# Nanobody side chains against a lambda O-like domain

A protein surface that mixes acidic, basic and nonpolar side chains poses a problem of compensation. Burying nonpolar groups tends to favor association, but polar groups stripped of water need replacement partners. Here the surface belonged to a Methylobacter protein containing a bacteriophage lambda replication protein O N-terminal domain, and the binder was a nanobody.

Target sequence: MAKLKFKVSGGVIVQPLSMIDSLAYKHLSAKSVKLMSLMQRHWREDKAIDYGITQTTRSMKCSRSTASALFTELMELGFIALVDEADFYANKARSWRLTFRPFLNQEPTHEWKSWAPKN

Starting nanobody: EVQLVESGGGLVQPGGSLRLSCVGSGRGADFAAMGWYRQAPGQEPEFLARIFRSGNEYYADSVKGRFTISRDLAKSTVYLQMDYLKPEDTAVYYCNAIGRDDPRQAWGQGTQVTVSS

No binding was measured; every structure and outcome here was computed. Numbering runs sequentially along each chain, without an antibody scheme. Each round changed the best design so far, called the template, and only improvements were carried forward.

## Round 1: I98->R/P103->E/Q105->R

These changes put three charges into CDR3. The starting nanobody had no reliable placement on the target, so the old residues had no assignable contacts. The predicted effect on binding was unfavorable. The variant also lacked a dependable pose, leaving no contacts to explain the loss.

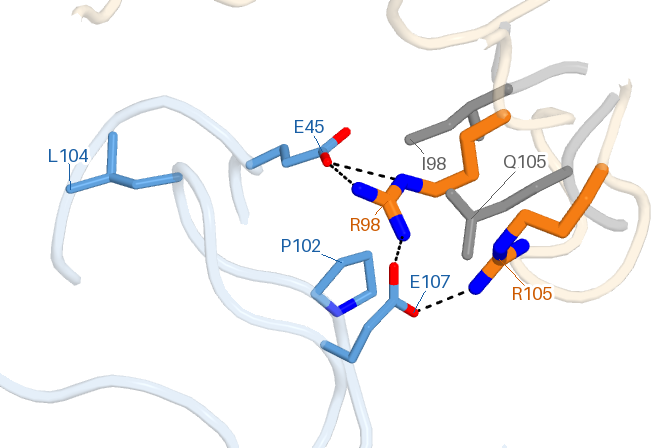
I98->R and Q105->R near target E45, L104 and E107, with old side chains gray, new ones orange and target residues blue. These views use one predicted model apiece and draw its polar contacts as dashes; the text goes by what most predictions agree on, which may be fewer bonds.

## Round 2: F52->A/Y58->V/A106->T

Two CDR2 aromatics were shortened and a CDR3 alanine gained a hydroxyl, all without known partners. Predicted binding trailed that of the template. Placement stayed uncertain, so any role for the missing rings was conjecture.

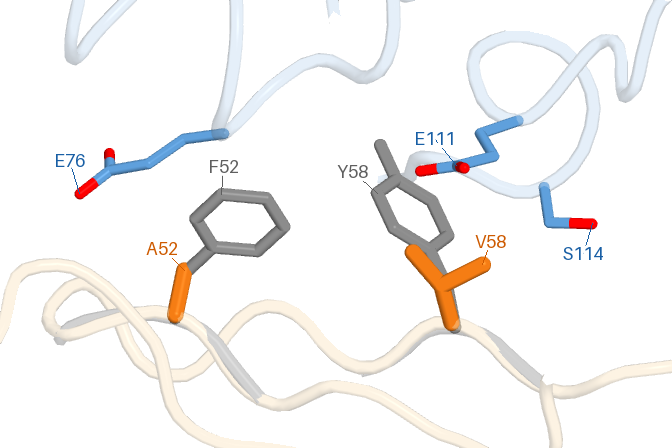
Y58->V and F52->A with target E76, E111 and S114.

## Round 3: S54->N/N56->Y/Q105->A

Two polar CDR2 residues grew and a CDR3 glutamine shrank; none had established contacts. The combination was a predicted loss for binding. Again, no trustworthy interface emerged to suggest why.

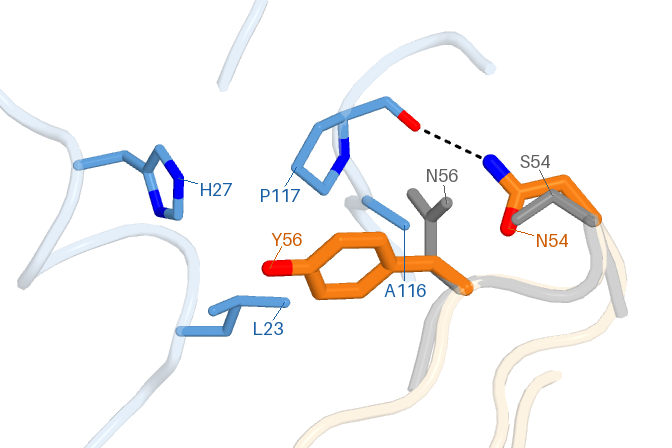
N56->Y and S54->N with target L23, H27, A116 and P117.

## Round 4: Q105->R

The neutral CDR3 glutamine, still without a defined partner, alone became a cation. The computed effect on binding was favorable, and this became the template. A credible pose appeared, with R105 lying against target L82 and R94 and forming a salt bridge to target D87. Arginine probably suited this mixed patch by offering both a long stem and a charged tip. Its two companions in round 1 had apparently masked that benefit.

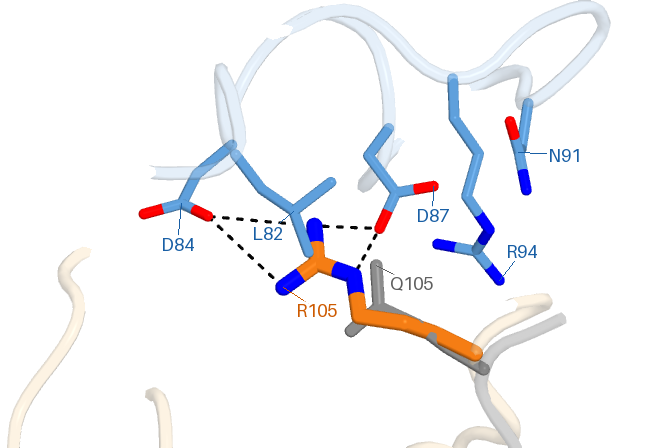
Q105->R with target L82, D84, D87, N91 and R94.

## Round 5: R104->H

Binder R104, in CDR3, had no persistent contact with the target. With histidine there, predicted binding fell far behind the template's. The pose became unreliable, which the contacts did not explain; an effect on loop shape or overall charge was possible.

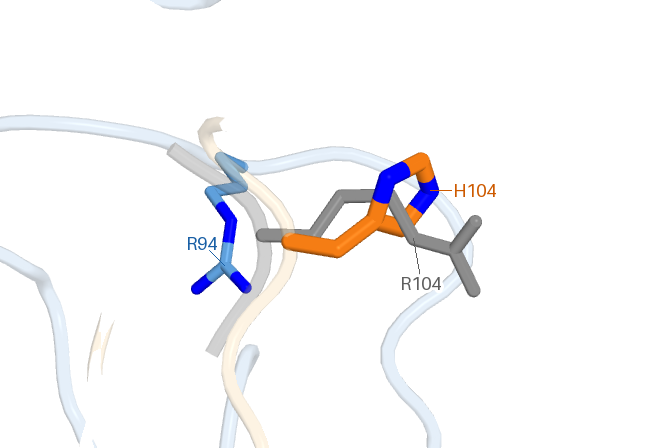
R104->H with target R94.

## Round 6: Y58->R/R105->D

In CDR2, Y58 had rested on target E76 and E111 and hydrogen-bonded to the E76 backbone. In CDR3, R105 had touched target L82, D87 and R94. The pair was a predicted gain for binding and entered the template.

R58 kept the backbone bond and added a salt bridge to target E111, while D105 paired with target R94. Elsewhere, binder D101 met target S65, D102 made a backbone hydrogen bond with target R94, and R104 bonded to target N91. Charge complementarity plausibly helped, though neither change was tested alone.

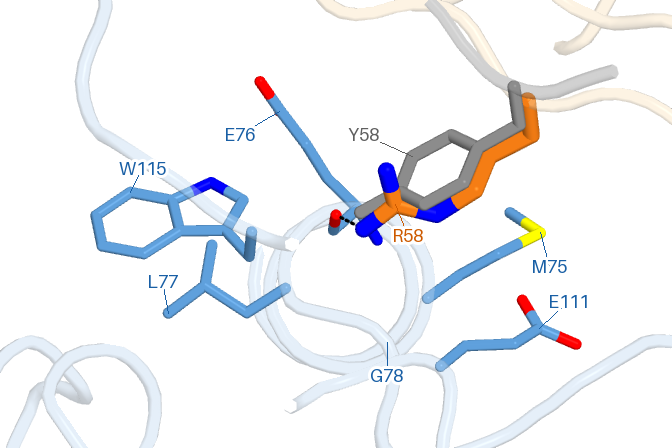
Y58->R with target M75, E76, E111 and W115.

## Round 7: A29->L/R58->N/D105->Q

A29, in CDR1, had no lasting contact, whereas R58 and D105 formed salt bridges with target E111 and R94. The modelled effect on binding was strongly unfavorable. No dependable pose remained. Neutralizing both charges was a likely cause, but the larger leucine could also have contributed.

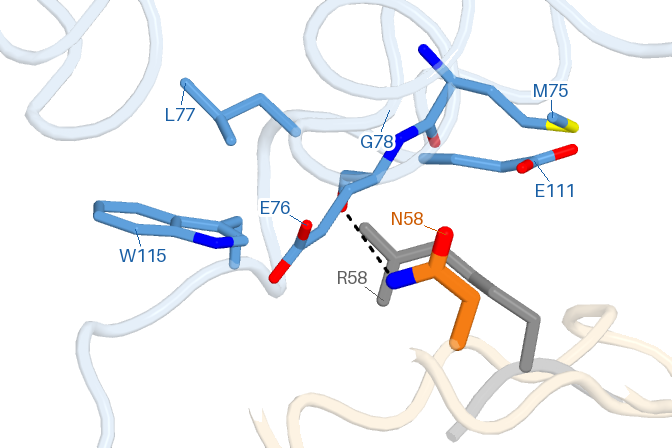
R58->N with target M75, E76, E111 and W115.

## Round 8: N56->Y/D105->R

N56, in CDR2, had touched and hydrogen-bonded to target E76, and D105 had paired with target R94. Predicted binding lagged far behind the template's. The variant could not be placed reliably. Losing two polar links may have mattered, yet arginine at 105 had helped in round 4, so its value probably depended on context.

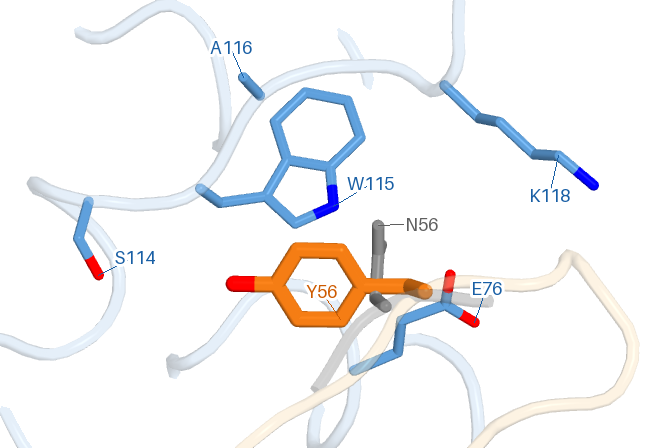
N56->Y with target E76, S114, W115 and K118.

## Round 9: F52->H/D102->I/R104->Y

F52, in CDR2, had covered target T72, M75 and E76. In CDR3, D102 had a backbone hydrogen bond with target R94, and R104 bonded to target N91. Together the changes were a large predicted loss. The interface became undefined, perhaps because a more polar ring suited M75 poorly or because CDR3 rearranged.

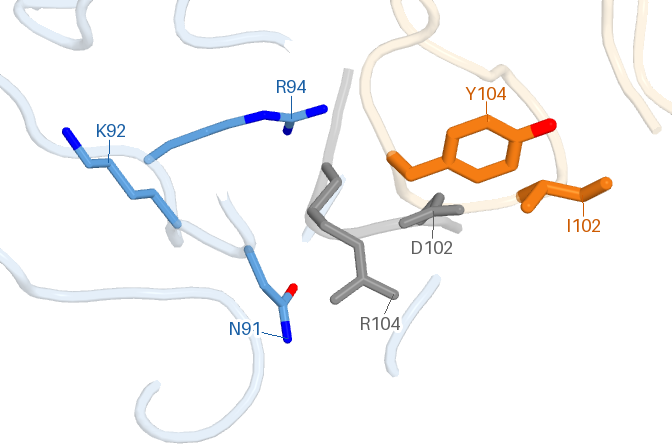
R104->Y and D102->I with target N91, K92 and R94.

## Round 10: R50->P/R100->S/D101->F

R50, in CDR2, had grazed target M75 and L82. In CDR3, R100 had a backbone hydrogen bond with target S68, and D101 lay against target S65. The expected effect on binding was sharply negative, and the pose was no longer credible. Proline, lacking a backbone NH, may have disturbed the strand entering CDR2, although its effect was not isolated.

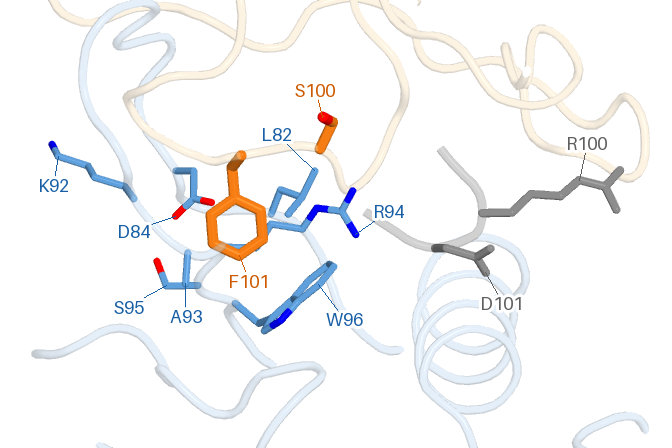
D101->F and R100->S with target L82, D84, R94 and W96.

## Round 11: F52->N/N56->H

Both CDR2 residues had touched target E76, with F52 also reaching T72 and M75. Computed binding was far below the template's. No secure placement survived. A small amide probably could not replace the phenyl ring against this helix, and histidine may have disrupted the hydrogen bond from position 56.

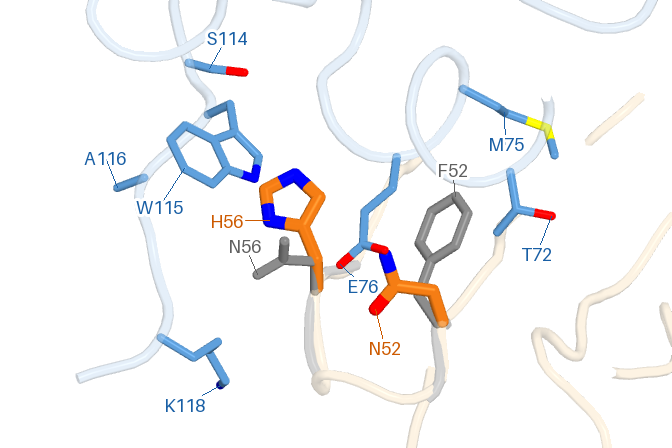
N56->H and F52->N with target T72, M75, E76 and W115.

## Round 12: F52->K/I98->D/R104->Y

F52 and the CDR3 residue I98 had both contacted target M75, while R104 bonded to target N91. This set was a major predicted loss for binding. The model gave no reliable pose. Two charges beside methionine would be costly to desolvate, a plausible reason, though the change at 104 was shared with round 9.

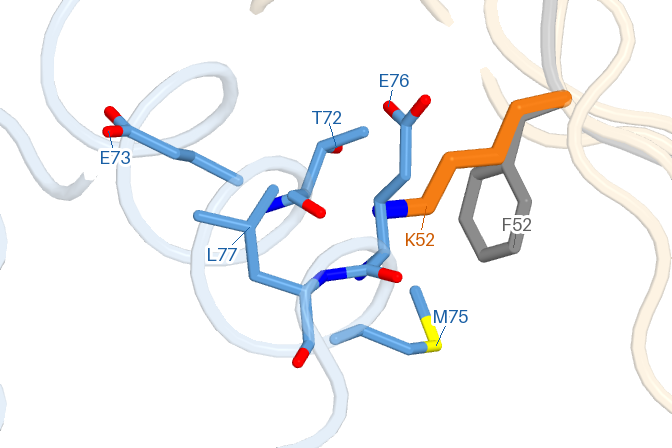
F52->K with target T72, M75 and E76.

## Round 13: G55->A/R100->Y/R104->W

G55, in CDR2, had brushed target K118; R100 and R104 had hydrogen bonds with target S68 and N91. The predicted effect on binding was unfavorable.

A55 still brushed K118, Y100 only skimmed target I53, R64 and S68, and W104 skimmed target R94. Binder G99 gained a backbone bond with S68, and D101 traded S65 for a salt bridge to R64, but D102 lost its bond with R94. The new rings apparently buried too little to repay the lost contacts.

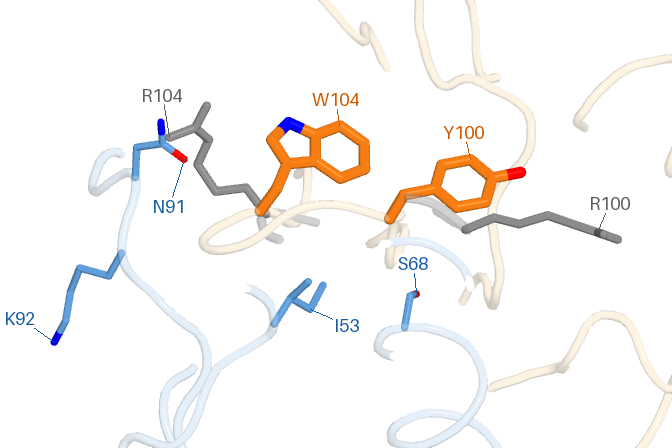
R104->W and R100->Y with target I53, S68, N91 and K92.

## Round 14: G55->W/I98->E/D102->N

G55 had lightly met target K118, I98 had lain against target M75, and D102 had a backbone bond with target R94. Predicted binding dropped far below the template's. Placement was uncertain. As in round 12, an acid at 98 probably suited M75 badly, though tryptophan might also have strained the CDR2 turn.

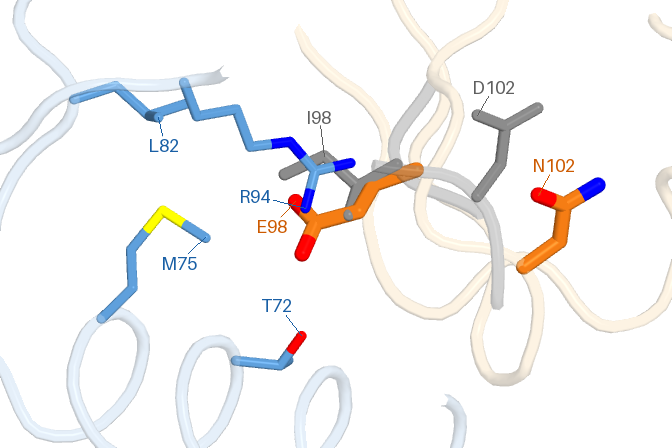
I98->E and D102->N with target T72, M75, L82 and R94.

## Round 15: N56->Y/G99->L

N56 had hydrogen-bonded to target E76, and G99, in CDR3, had marginal contact with target S68 and R94. The pair was predicted to be roughly binding-neutral, so the template stayed. Y56 lay against target E76 and W115, L99 remained peripheral, and binder R104 lost its bond to target N91. Aromatic packing may have offset the missing hydrogen bonds.

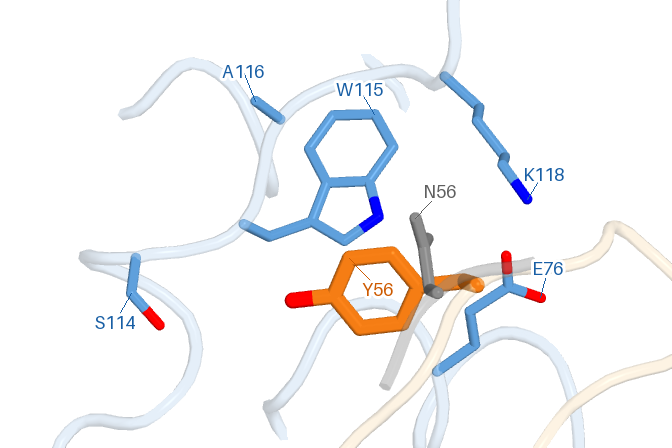
N56->Y with target E76, S114, W115 and K118.

## Round 16: R58->N/G99->L/D105->Q

R58 had engaged target E111 and the E76 backbone, G99 had grazed target S68 and R94, and D105 had paired with R94. The modelled effect on binding was negative.

N58 only brushed target M75 and E76, L99 brushed S68, and Q105 rested on target L82 and R94. Binder Q39 gained contact with target F88, but D102 and R104 lost their hydrogen bonds. As in round 7, removing both salt bridges was a likely cost.

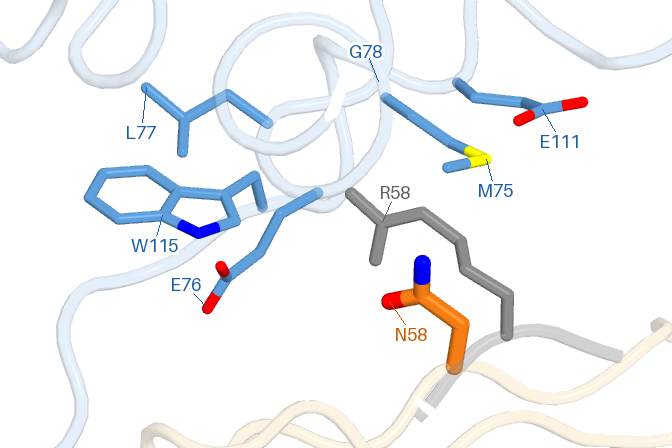
R58->N with target M75, E76, E111 and W115.

## Round 17: A32->W/F52->L/P103->A

A32, in CDR1, had grazed target T72, and F52 had covered target T72, M75 and E76. P103, in CDR3, had a backbone hydrogen bond with target R94. Expected binding fell well short of the template's, by a large margin. With no trustworthy pose, crowding by tryptophan, loss of the flat ring and a looser CDR3 all remained possible causes.

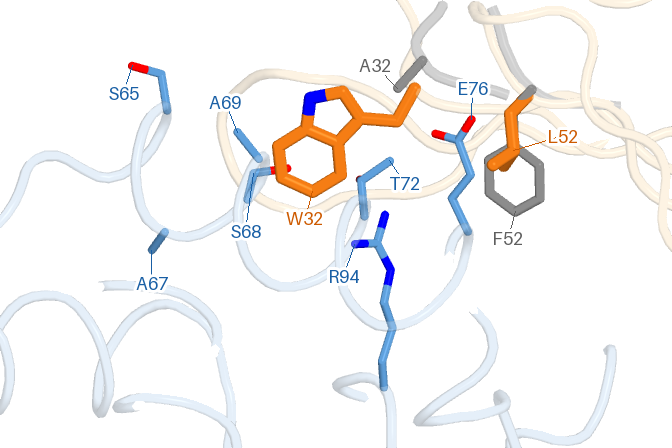
A32->W and F52->L with target S68, T72, E76 and R94.

## Round 18: S54->I

S54, in CDR2, had hydrogen-bonded to target E76. Isoleucine was a large predicted loss for binding. The pose became unreliable with this one change, suggesting that the carboxylate needed its hydroxyl partner, or that a branched side chain did not fit.

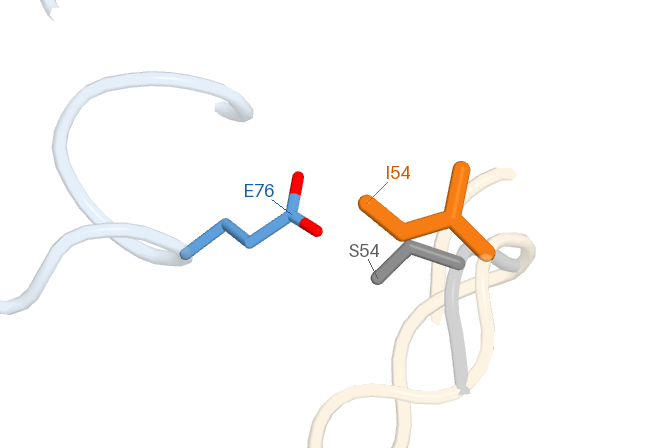
S54->I with target E76.

## Round 19: N56->Y/P103->F/D105->R

N56 had bonded to target E76, while P103 and D105 engaged target R94 through a backbone hydrogen bond and a salt bridge. The predicted effect on binding was strongly favorable, and all three changes were kept.

The pose shifted. F103 settled among target I53, S68, F71, M75 and W96. Y56 lay against target E76 and W115, and R105 against target L82 and D84, bonding to the D84 backbone. Binder R58 exchanged its E111 salt bridge for a hydrogen bond to target S114, and I98 gained target L82. Binder D101 and R104 no longer rested on target S65 and N91.

Round 8 had made the same changes except P103->F, so phenylalanine made the difference in this background, probably by filling a largely hydrophobic pocket.

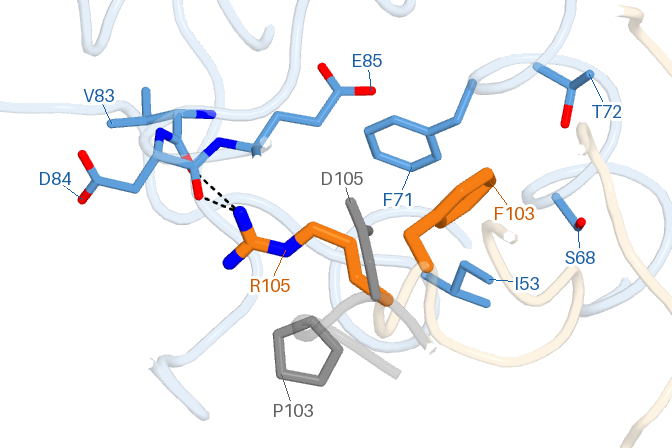
P103->F and D105->R with target I53, S68, F71 and D84.

## What the target wants

The round 19 design was the best overall, predicted to bind far better than the start, with moderate confidence in its interface. It carried N56->Y/Y58->R/P103->F/Q105->R.

Final nanobody: EVQLVESGGGLVQPGGSLRLSCVGSGRGADFAAMGWYRQAPGQEPEFLARIFRSGYERYADSVKGRFTISRDLAKSTVYLQMDYLKPEDTAVYYCNAIGRDDFRRAWGQGTQVTVSS

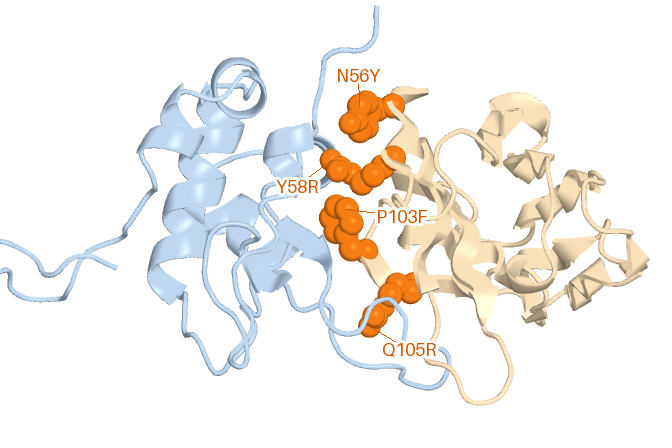
The final complex, with the target pale blue, the binder pale orange and side chains differing from the start as orange spheres.

The predictions favored nonpolar cover around target M75: an aromatic at binder 103 reaching F71 and W96, flanked by F52 and I98. Around target E76 they favored a small hydroxyl at binder 54 and arginine at 58, with tyrosine accommodated at 56 beside target W115. Binder 105 depended on its setting, with arginine beside target L82 and D84 in the final pose.

Unchanged residues completed the modelled interface. Binder R50 and E57 formed salt bridges with target E85 and K118. Framework Y37 bonded to E85, while Q39, P45, Y94 and W107 surrounded target F88.

The predictions argued against a bulky hydrophobe at binder 54 and, less directly, against acids at 98, replacing F52, or neutralizing 58 and 105 together. Binder R104 ended near the like charge of target R94, yet every variant replacing it fared worse, so even that apparent flaw called for caution.